The target was 2-amino-4-hydroxy-6-hydroxymethyldihydropteridine pyrophosphokinase from Segatella.

Target sequence: MSNSVKIILSIGSNVNQMENVLYAKSLLKCLLDNIHFTEMIWTEPIGIVSDKYVNCMAEAMTAMHLDKLQFELKKIEQLCGRQPEDKERGTVHMDIDILKYGDKRLHLKDWERPYVKQLMVLL

Starting minibinder sequence: MSLESIFRLVKRLFARIRELGFGSDKMEEVEEALIEMIKDNIDSSEEEIEKRFDDLIKEAKKNQ

Structure prediction before any mutation:
């Protein structure tokens, strides 16, 4: 019996955007099973003025429990340079959010964002 | 291999690809091939991965 669940991730960066997304894609491909990435798109920042974002989404399979998956994704964000002061600076080296884990939806406000709706249909 | 070790490897090898100056379409192709190569060889020694990287670059230059 398979213990794997299907997950959906959103991925975004507004500094060294292409490089950081490529690093994240490389790490996620090693971490997760059967991963598929959407195209990358450029989006405008929300809130404080910053550089544009690059966003993509992914679907994958994992046997990890949610808490373990969250822990591993946080490590990827930290490796890409996430620091506590980034919020004040409006910088996002790497954000990887779980939008869906099996039948559980997470980050519910993000599901309403135009870029999420745009990319979700490509999964 | 740990996420930290994979990250260091990824950064190093991508930096070497960028130094080679492929055109944008070819660069994208090479980058995706590198991602696959790293995934396929995460249990190999760094020496073996370096050898496969050199082969990947040699092939990319032949088809450039």
């Amino acid at each position: 019996m398979s213990n794997s669940v299907k997950i959906i991730l959103s991925i975004g960066s507004n500094v060294n955007q292409m490089e950081n997304v490529l690093y994240a894609k490389s790490l996620l491909k090693c971490l997760l099973d059967n991963i598929h990435f959407t195209e990358m798109i450029w989006t405008e920042p929300i809130g404080i003025v910053s550089d544009k974002y690059v966003n993509c989404m992914a679907e994958a399979m994992t046997a990890m429990h949610l808490d373990k998956l969250q822990f591993e994704l946080k490590k990827i964000e930290q490796l890409c340079g996430r620091q506590p002061e980034d919020k004040e600076r409006g910088t996002v080296h790497m954000d990887i959010d779980i939008l869906k884990y099996g039948d559980k939806r997470l980050h519910l406000k993000d599901w309403e964002r135009p870029y999420v709706k745009q990319l979700m249909v490509l999964l | 291999m740990s996420l930290e070790s994979i990250f260091r490897l990824v950064k190093r090898l991508f930096a070497r690809i960028r130094e080679l100056g492929f055109g944008s379409d070819k660069m994208e192709e090479v980058e995706e091939a590198l991602i696959e190569m790293i995934k396929d060889n995460i249990d190999s020694s760094e020496e073996e991965i370096e050898k496969r990287f050199d082969d990947l670059i040699k092939e990319a230059k032949k088809n450039q």

All structures and binding changes described here were computed, with each variant judged by its predicted interface rather than by experiment.

## Variant 1

The binder mutations Phe7His/Glu31Asn were expected to reduce affinity sharply. In the starting design, Phe7 on helix 1 lay against target Tyr23, Leu27, Leu79 and Cys80, while Glu31 on helix 2 rested on target Leu22. The variant could not be placed reliably on the target. Histidine may have been too polar for that largely hydrophobic patch, but either mutation could have been responsible.

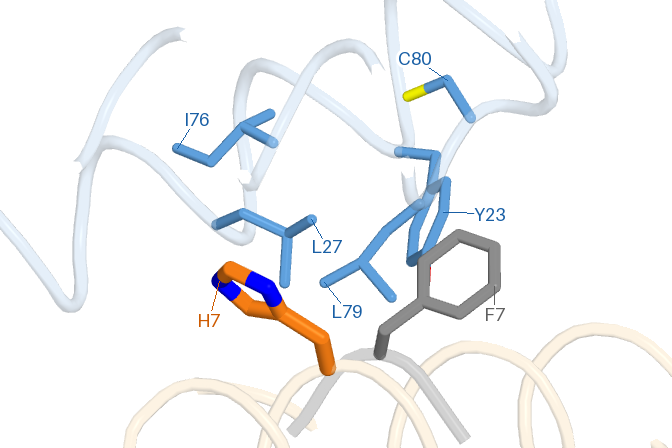
Phe7His near target Tyr23, Leu27, Ile76, Leu79 and Cys80, with the old side chain in gray, the new one in orange and target residues in blue. Each close-up shows one of several predicted models, with close polar atoms joined by dashes; the text counts only contacts that most of the models share.

## Variant 2

Ile6Leu/Lys11Leu was also expected to reduce affinity greatly. On helix 1, Ile6 had contacted target Leu27 and Cys30, and Lys11 had leaned on target Tyr23. No dependable binding mode emerged. Leucine can make hydrophobic contacts too, so the altered branching at position 6 or the lost reach and charge at 11 may have mattered.

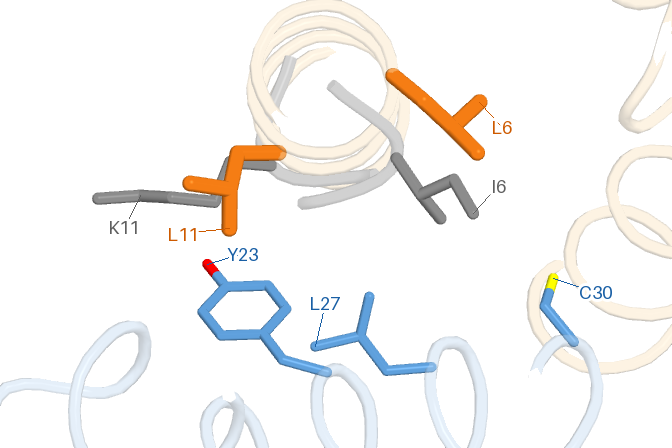
Ile6Leu/Lys11Leu laid onto the earlier design's pose, with target Tyr23, Leu27 and Cys30.

## Variant 3

On its own, Glu31Asn brought a large expected reduction in affinity. The shorter, neutral asparagine only grazed target Leu22, and binder Lys39 lost its hydrogen bond to the backbone of target Lys29. Glutamate's extra methylene may have helped seat helix 2. This mutation could have accounted for the loss in variant 1 without any contribution from histidine.

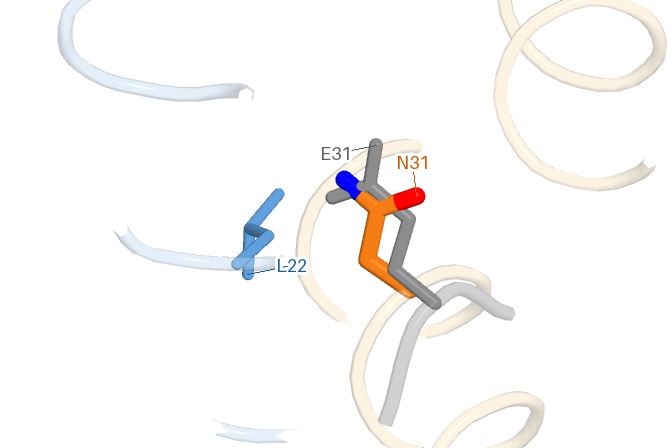
Glu31Asn beside target Leu22.

## Variant 4

Ile42Ser was expected to enhance affinity, and the variant became the working design. Ile42, in a binder loop, had only brushed target Cys30, and serine made no consistent contact. Elsewhere, binder Leu3 reached target Glu72 and binder Lys39 hydrogen-bonded to the backbone of target Leu32. Binder Phe7 lost contact with target Cys80, binder Val10 with target Ser26, and binder Glu32 with target Lys25. A small polar residue may have suited the loop, though this exchange of contacts did not clearly explain the gain.

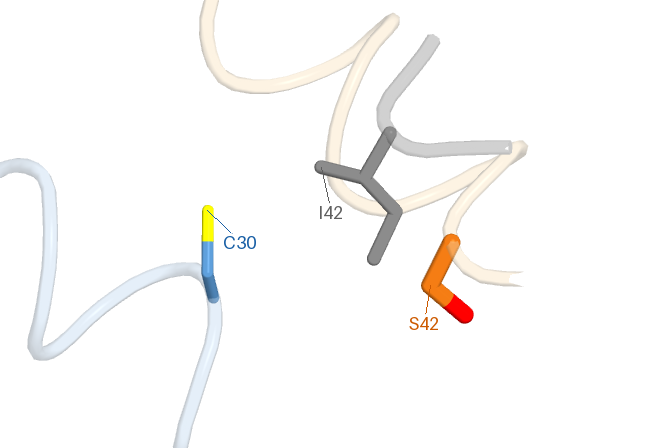
Ile42Ser near target Cys30.

## Variant 5

A steep reduction in affinity was expected for Val10Ala/Glu31Asn. In the working design, Val10 on helix 1 met target Tyr23 and Glu31 lightly touched target Leu22, but the variant's placement was uncertain. Alanine might have left a gap beside the tyrosine ring, although the already costly Glu31Asn obscured its effect.

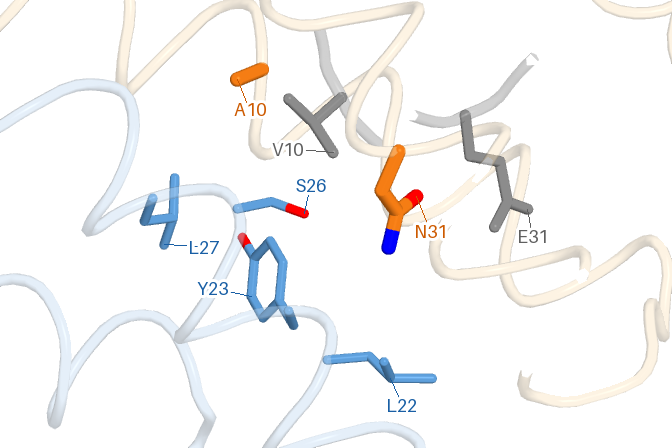
Val10Ala/Glu31Asn with target Leu22, Tyr23, Ser26 and Leu27.

## Variant 6

Glu31Asn alone, now in the Ser42 background, was again expected to reduce affinity greatly. The prediction gave no trustworthy arrangement of the complex. Glu31's slight contact with target Leu22 hardly explained so large an effect. Asparagine's poor helix-forming tendency may have contributed, and variant 5 therefore revealed little about Val10.

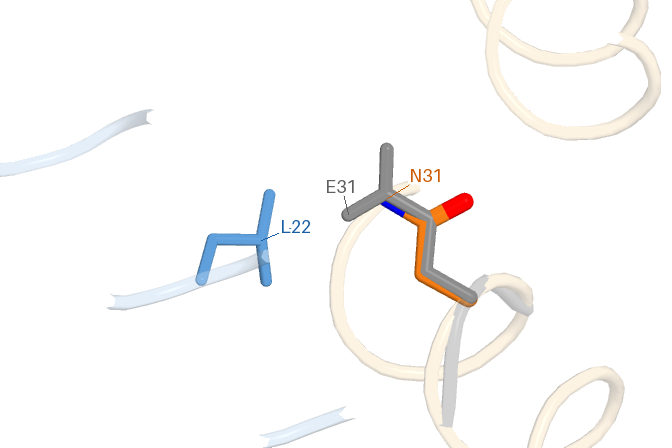
Glu31Asn laid onto the earlier design's pose, beside target Leu22.

## Variant 7

Val30Thr/Met37Leu was expected to enhance affinity, and both mutations entered the working design. Neither helix 2 position had a lasting target contact before or after. Binder Val10 regained target Ser26, while binder Lys39 gave up its hydrogen bond to target Leu32. The benefit was presumably indirect, perhaps through the packing of the binder's own helices, and could not be assigned to either mutation.

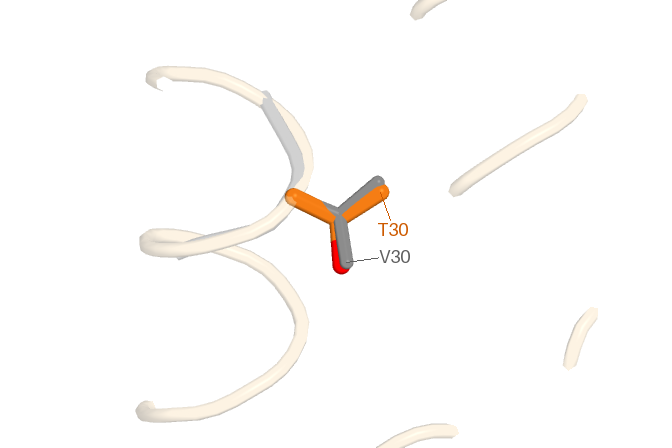
Val30Thr, with no target residue close enough to be drawn.

## Variant 8

With Phe7Met, affinity was expected to fall substantially. Methionine kept phenylalanine's contacts with target Tyr23, Leu27 and Leu79 and added Cys80, while binder Phe14 gained contact with target Tyr23. The contacts thus did not account for the loss. A flat, rigid ring probably filled this patch better than a flexible chain touching the same neighbours.

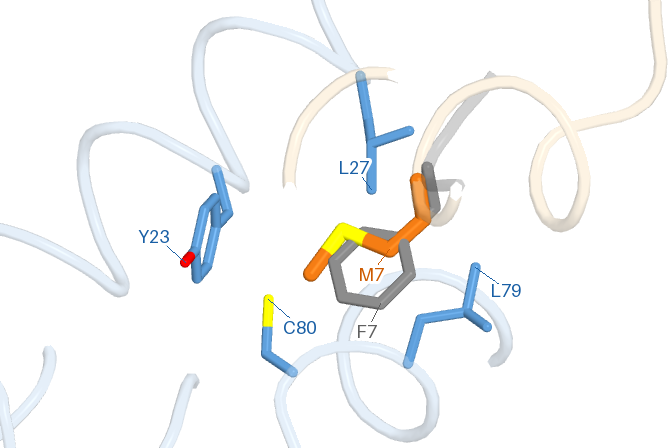
Phe7Met among target Tyr23, Leu27, Leu79 and Cys80.

## Variant 9

Glu4Met/Ile6Gln was expected to reduce affinity severely. Glu4, near the start of helix 1, had only skimmed target Lys75 and Leu79, whereas Ile6 sat against target Leu27 and Cys30. The variant had no well-defined position on the target. A polar amide at that hydrophobic contact seemed the likelier cause, though the mutations were not separated.

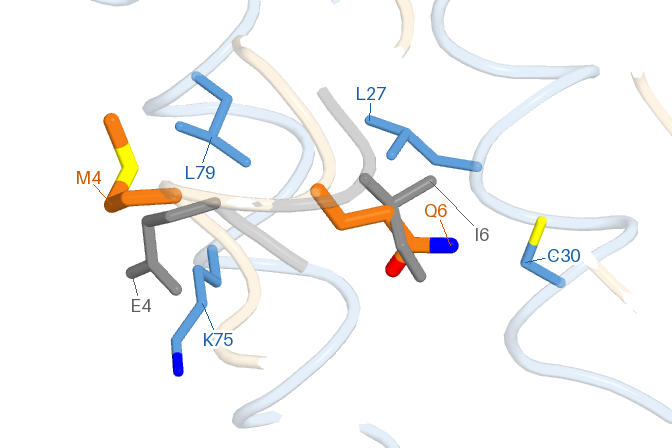
Glu4Met/Ile6Gln laid onto the earlier design's pose, with target Leu27, Cys30, Lys75 and Leu79.

## Variant 10

Enhanced affinity was expected for Arg8Glu/Lys39Gly, which became the working design. Position 8 on helix 1 had no stable target contact with either residue. Lys39 on helix 2 had lain against target Lys29 and Cys30, which glycine scarcely touched. Binder Phe7, Phe14 and Glu31 now packed against target Cys80, Tyr23 and Leu22, respectively, while binder Leu3 left target Glu72 and binder Ile35 left target Ser26. Removing bulk and positive charge beside target Lys29 may have let the helices settle, but Arg8Glu could also have contributed.

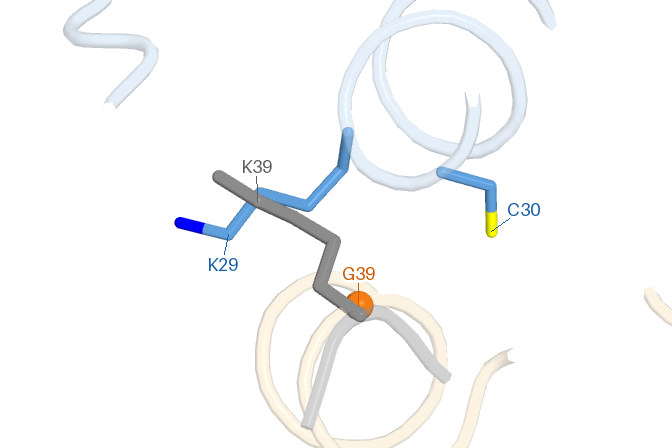
Lys39Gly near target Lys29 and Cys30, with the old binder laid onto the new pose.

## Variant 11

Arg18Asn/Gly39Ile carried a large expected reduction in affinity. Arg18 on helix 1 had hydrogen-bonded to target Tyr23, and Gly39 had lightly touched target Lys29 and Cys30. No convincing complex was predicted. Branched isoleucine may have crowded a space that glycine left open, or asparagine may have unsettled helix 1.

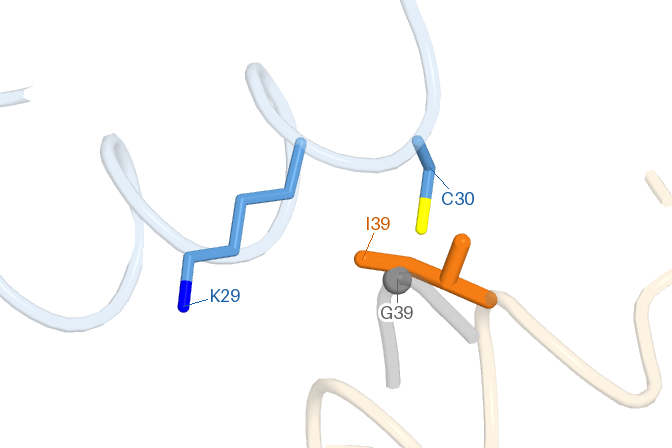
Gly39Ile beside target Lys29 and Cys30.

## Variant 12

Arg18Glu/Glu32Arg was expected to leave affinity about unchanged, so the working design stayed. These charge reversals removed both Arg18's hydrogen bond to target Tyr23 and the salt bridge from Glu32, on helix 2, to target Lys25. Neither replacement found a regular partner. Both interactions appeared dispensable, perhaps because water competes well for exposed polar groups, so the lost hydrogen bond was unlikely to explain variant 11.

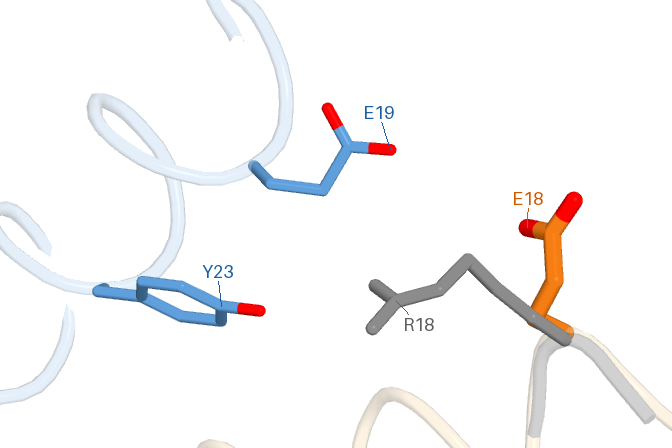
Arg18Glu near target Glu19 and Tyr23.

## Variant 13

Little change in affinity was expected from Glu32Asp/Glu36Asp, and it was not adopted. Shortening these helix 2 acids turned the salt bridge from position 32 to target Lys25 into a glancing contact, while Asp36 preserved the bridge to target Lys29. This edge of the interface seemed tolerant of side-chain length.

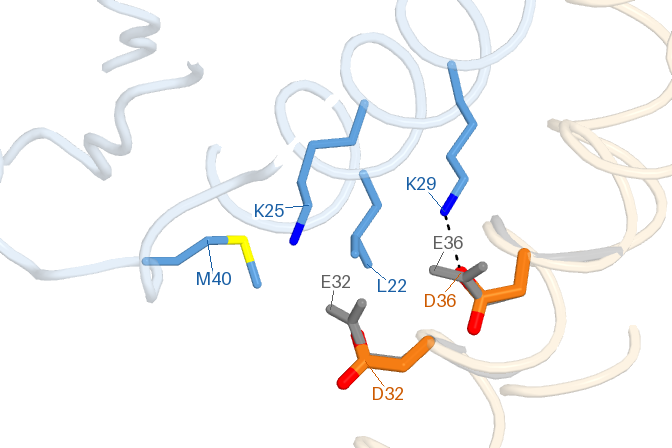
Glu32Asp/Glu36Asp with target Leu22, Lys25, Lys29 and Met40.

## Variant 14

Phe14Glu/Glu31Asn was expected to reduce affinity. Phe14 on helix 1 had covered target Leu22 and Tyr23. Glutamate retained Leu22 but lost Tyr23 and came close to the like charge of target Glu19, a plausible penalty. Asn31 kept its predecessor's contact with target Leu22, which binder Val10 and Ile35 also reached, while binder Glu4 and Phe7 lost target Leu79 and Cys80, respectively. The decline was milder than with Glu31Asn alone in earlier backgrounds, so Phe14Glu's own cost remained unclear.

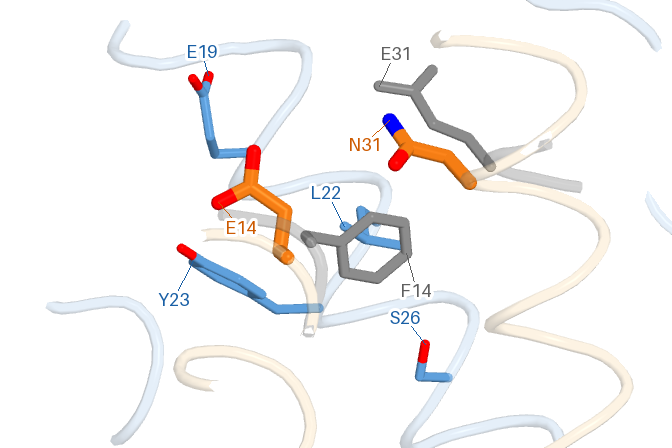
Phe14Glu/Glu31Asn with target Glu19, Leu22, Tyr23 and Ser26.

## Variant 15

For Phe14Met/Glu31Pro, the expected reduction in affinity was large. Both new residues still contacted target Leu22, but position 14 again lost target Tyr23. Binder Ile35 gained target Leu22 and Ser26, while binder Phe7 lost target Cys80 and binder Val10 lost target Ser26. Proline lacks the backbone NH needed for helical hydrogen bonding and may have distorted helix 2, although the missing aromatic ring could also have mattered.

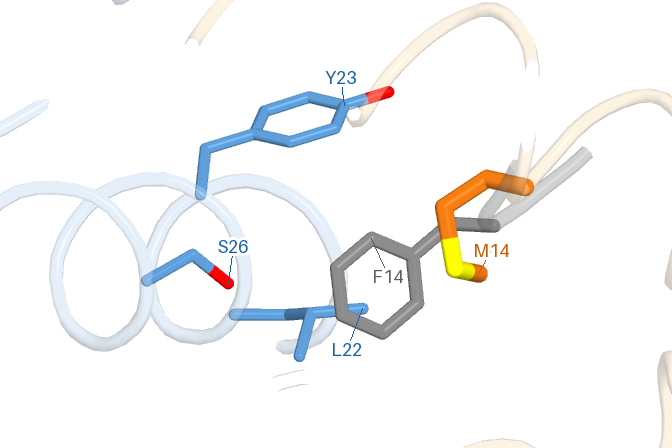
Phe14Met near target Leu22, Tyr23 and Ser26.

## Variant 16

Phe7Tyr was expected to have little effect on affinity, and the working design kept phenylalanine. Tyrosine preserved the packing against target Tyr23, Leu27, Leu79 and Cys80 and added a hydrogen bond to the Leu79 backbone. That bond may only have repaid the cost of removing water from the hydroxyl. Set beside Phe7Met, the result suggested that the six-membered aromatic ring was the important feature.

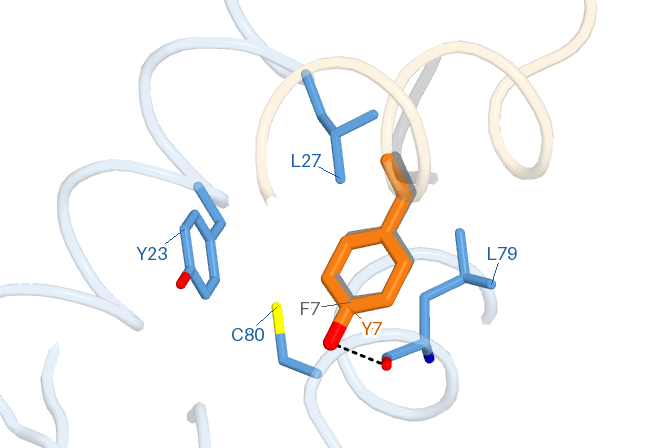
Phe7Tyr among target Tyr23, Leu27, Leu79 and Cys80.

## Variant 17

Expected affinity held roughly steady with Glu32Asn/Glu36Leu, which was not carried forward. The salt bridges to target Lys25 and Lys29 both gave way to faint contacts. Their joint removal suggested that pairing these lysines with acids contributed little.

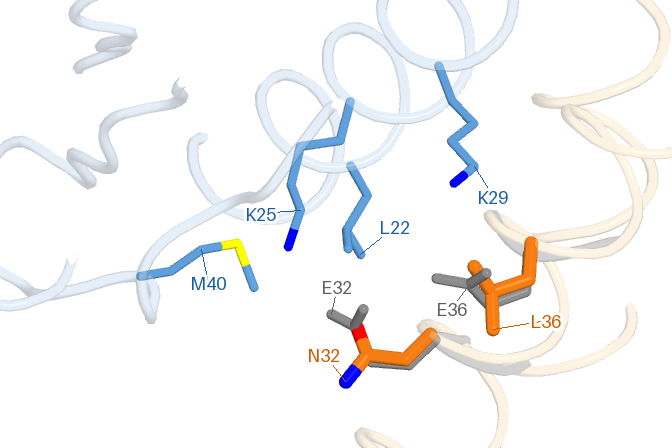
Glu32Asn/Glu36Leu with target Leu22, Lys25, Lys29 and Met40.

## Variant 18

Glu4Val/Glu36Lys likewise left expected affinity much the same and was not retained. Valine made only marginal contact with target Leu79, against which Glu4 had packed. Lys36 just touched target Lys29, Glu36's salt-bridge partner. Even a like charge was tolerated there, perhaps because flexible lysines can point their charges apart.

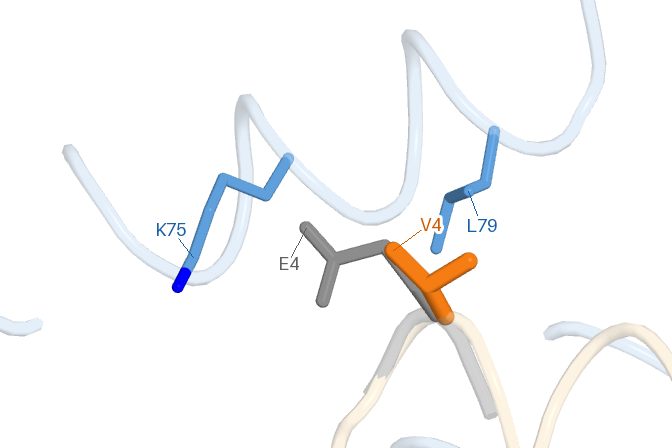
Glu4Val near target Lys75 and Leu79.

## Variant 19

Arg18Phe/Ile35Glu was expected to reduce affinity markedly. Phe18 exchanged arginine's hydrogen bond to target Tyr23 for packing against target Glu19 and Leu22. On helix 2, Glu35 kept isoleucine's contacts with target Lys25 and Lys29 and formed a salt bridge to Lys25. Binder Glu32 lost its own bridge to that lysine, and binder Leu3 lost target Leu27. Isoleucine may have better suited the lysines' hydrocarbon stems, but the bulky Phe18 could also have shifted the binder.

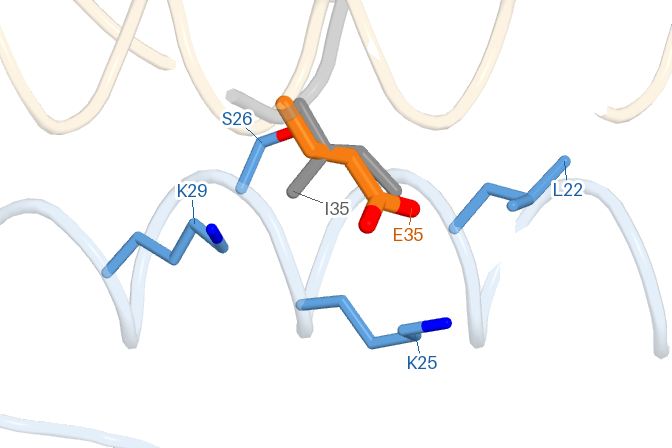
Ile35Glu with target Leu22, Lys25, Ser26 and Lys29.

## The resulting design and the target's preferences

The best design was variant 10, carrying Arg8Glu/Val30Thr/Met37Leu/Lys39Gly/Ile42Ser. Its expected affinity was far higher than that of the starting design, and its interface was predicted with confidence, with binder Ser42 now resting against target Cys30.

Final sequence: MSLESIFELVKRLFARIRELGFGSDKMEETEEALIELIGDNSDSSEEEIEKRFDDLIKEAKKNQ

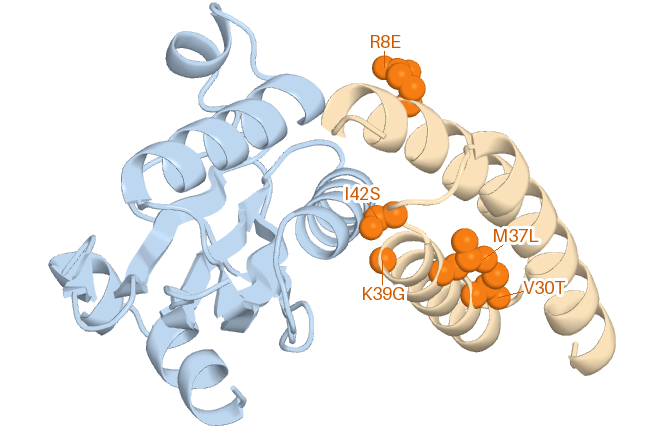
The final complex, with the target in pale blue, the binder in pale orange and the side chains that differ from the start as orange spheres.

The predictions favored a largely hydrophobic face on helix 1. The clearest preference was for phenylalanine or tyrosine at binder position 7, against target Tyr23, Leu27, Leu79 and Cys80. Around it, binder Leu3 and Ile6 covered target Leu27, Val10 met target Ser26, and Lys11 and Phe14 contacted target Tyr23. Keeping these residues looked prudent, although Leu3 was never mutated and the others changed only in pairs.

On helix 2, the predictions favored glutamate at 31 beside target Leu22 and, less certainly, isoleucine at 35 against target Lys25 and Lys29. Small residues at binder positions 39 and 42 appeared to suit the area around target Cys30, with only Ser42 tested alone. Positions 4, 32 and 36 were permissive, and Arg18 could give way to glutamate.

The predictions argued against methionine at 7 and asparagine at 31 and, on the weaker evidence of paired mutations, against proline at 31, polar residues at 6, 14 or 35, and bulk at 39. Overall, they favored preserving the shape of the hydrophobic contact over adding salt bridges or hydrogen bonds at its edge.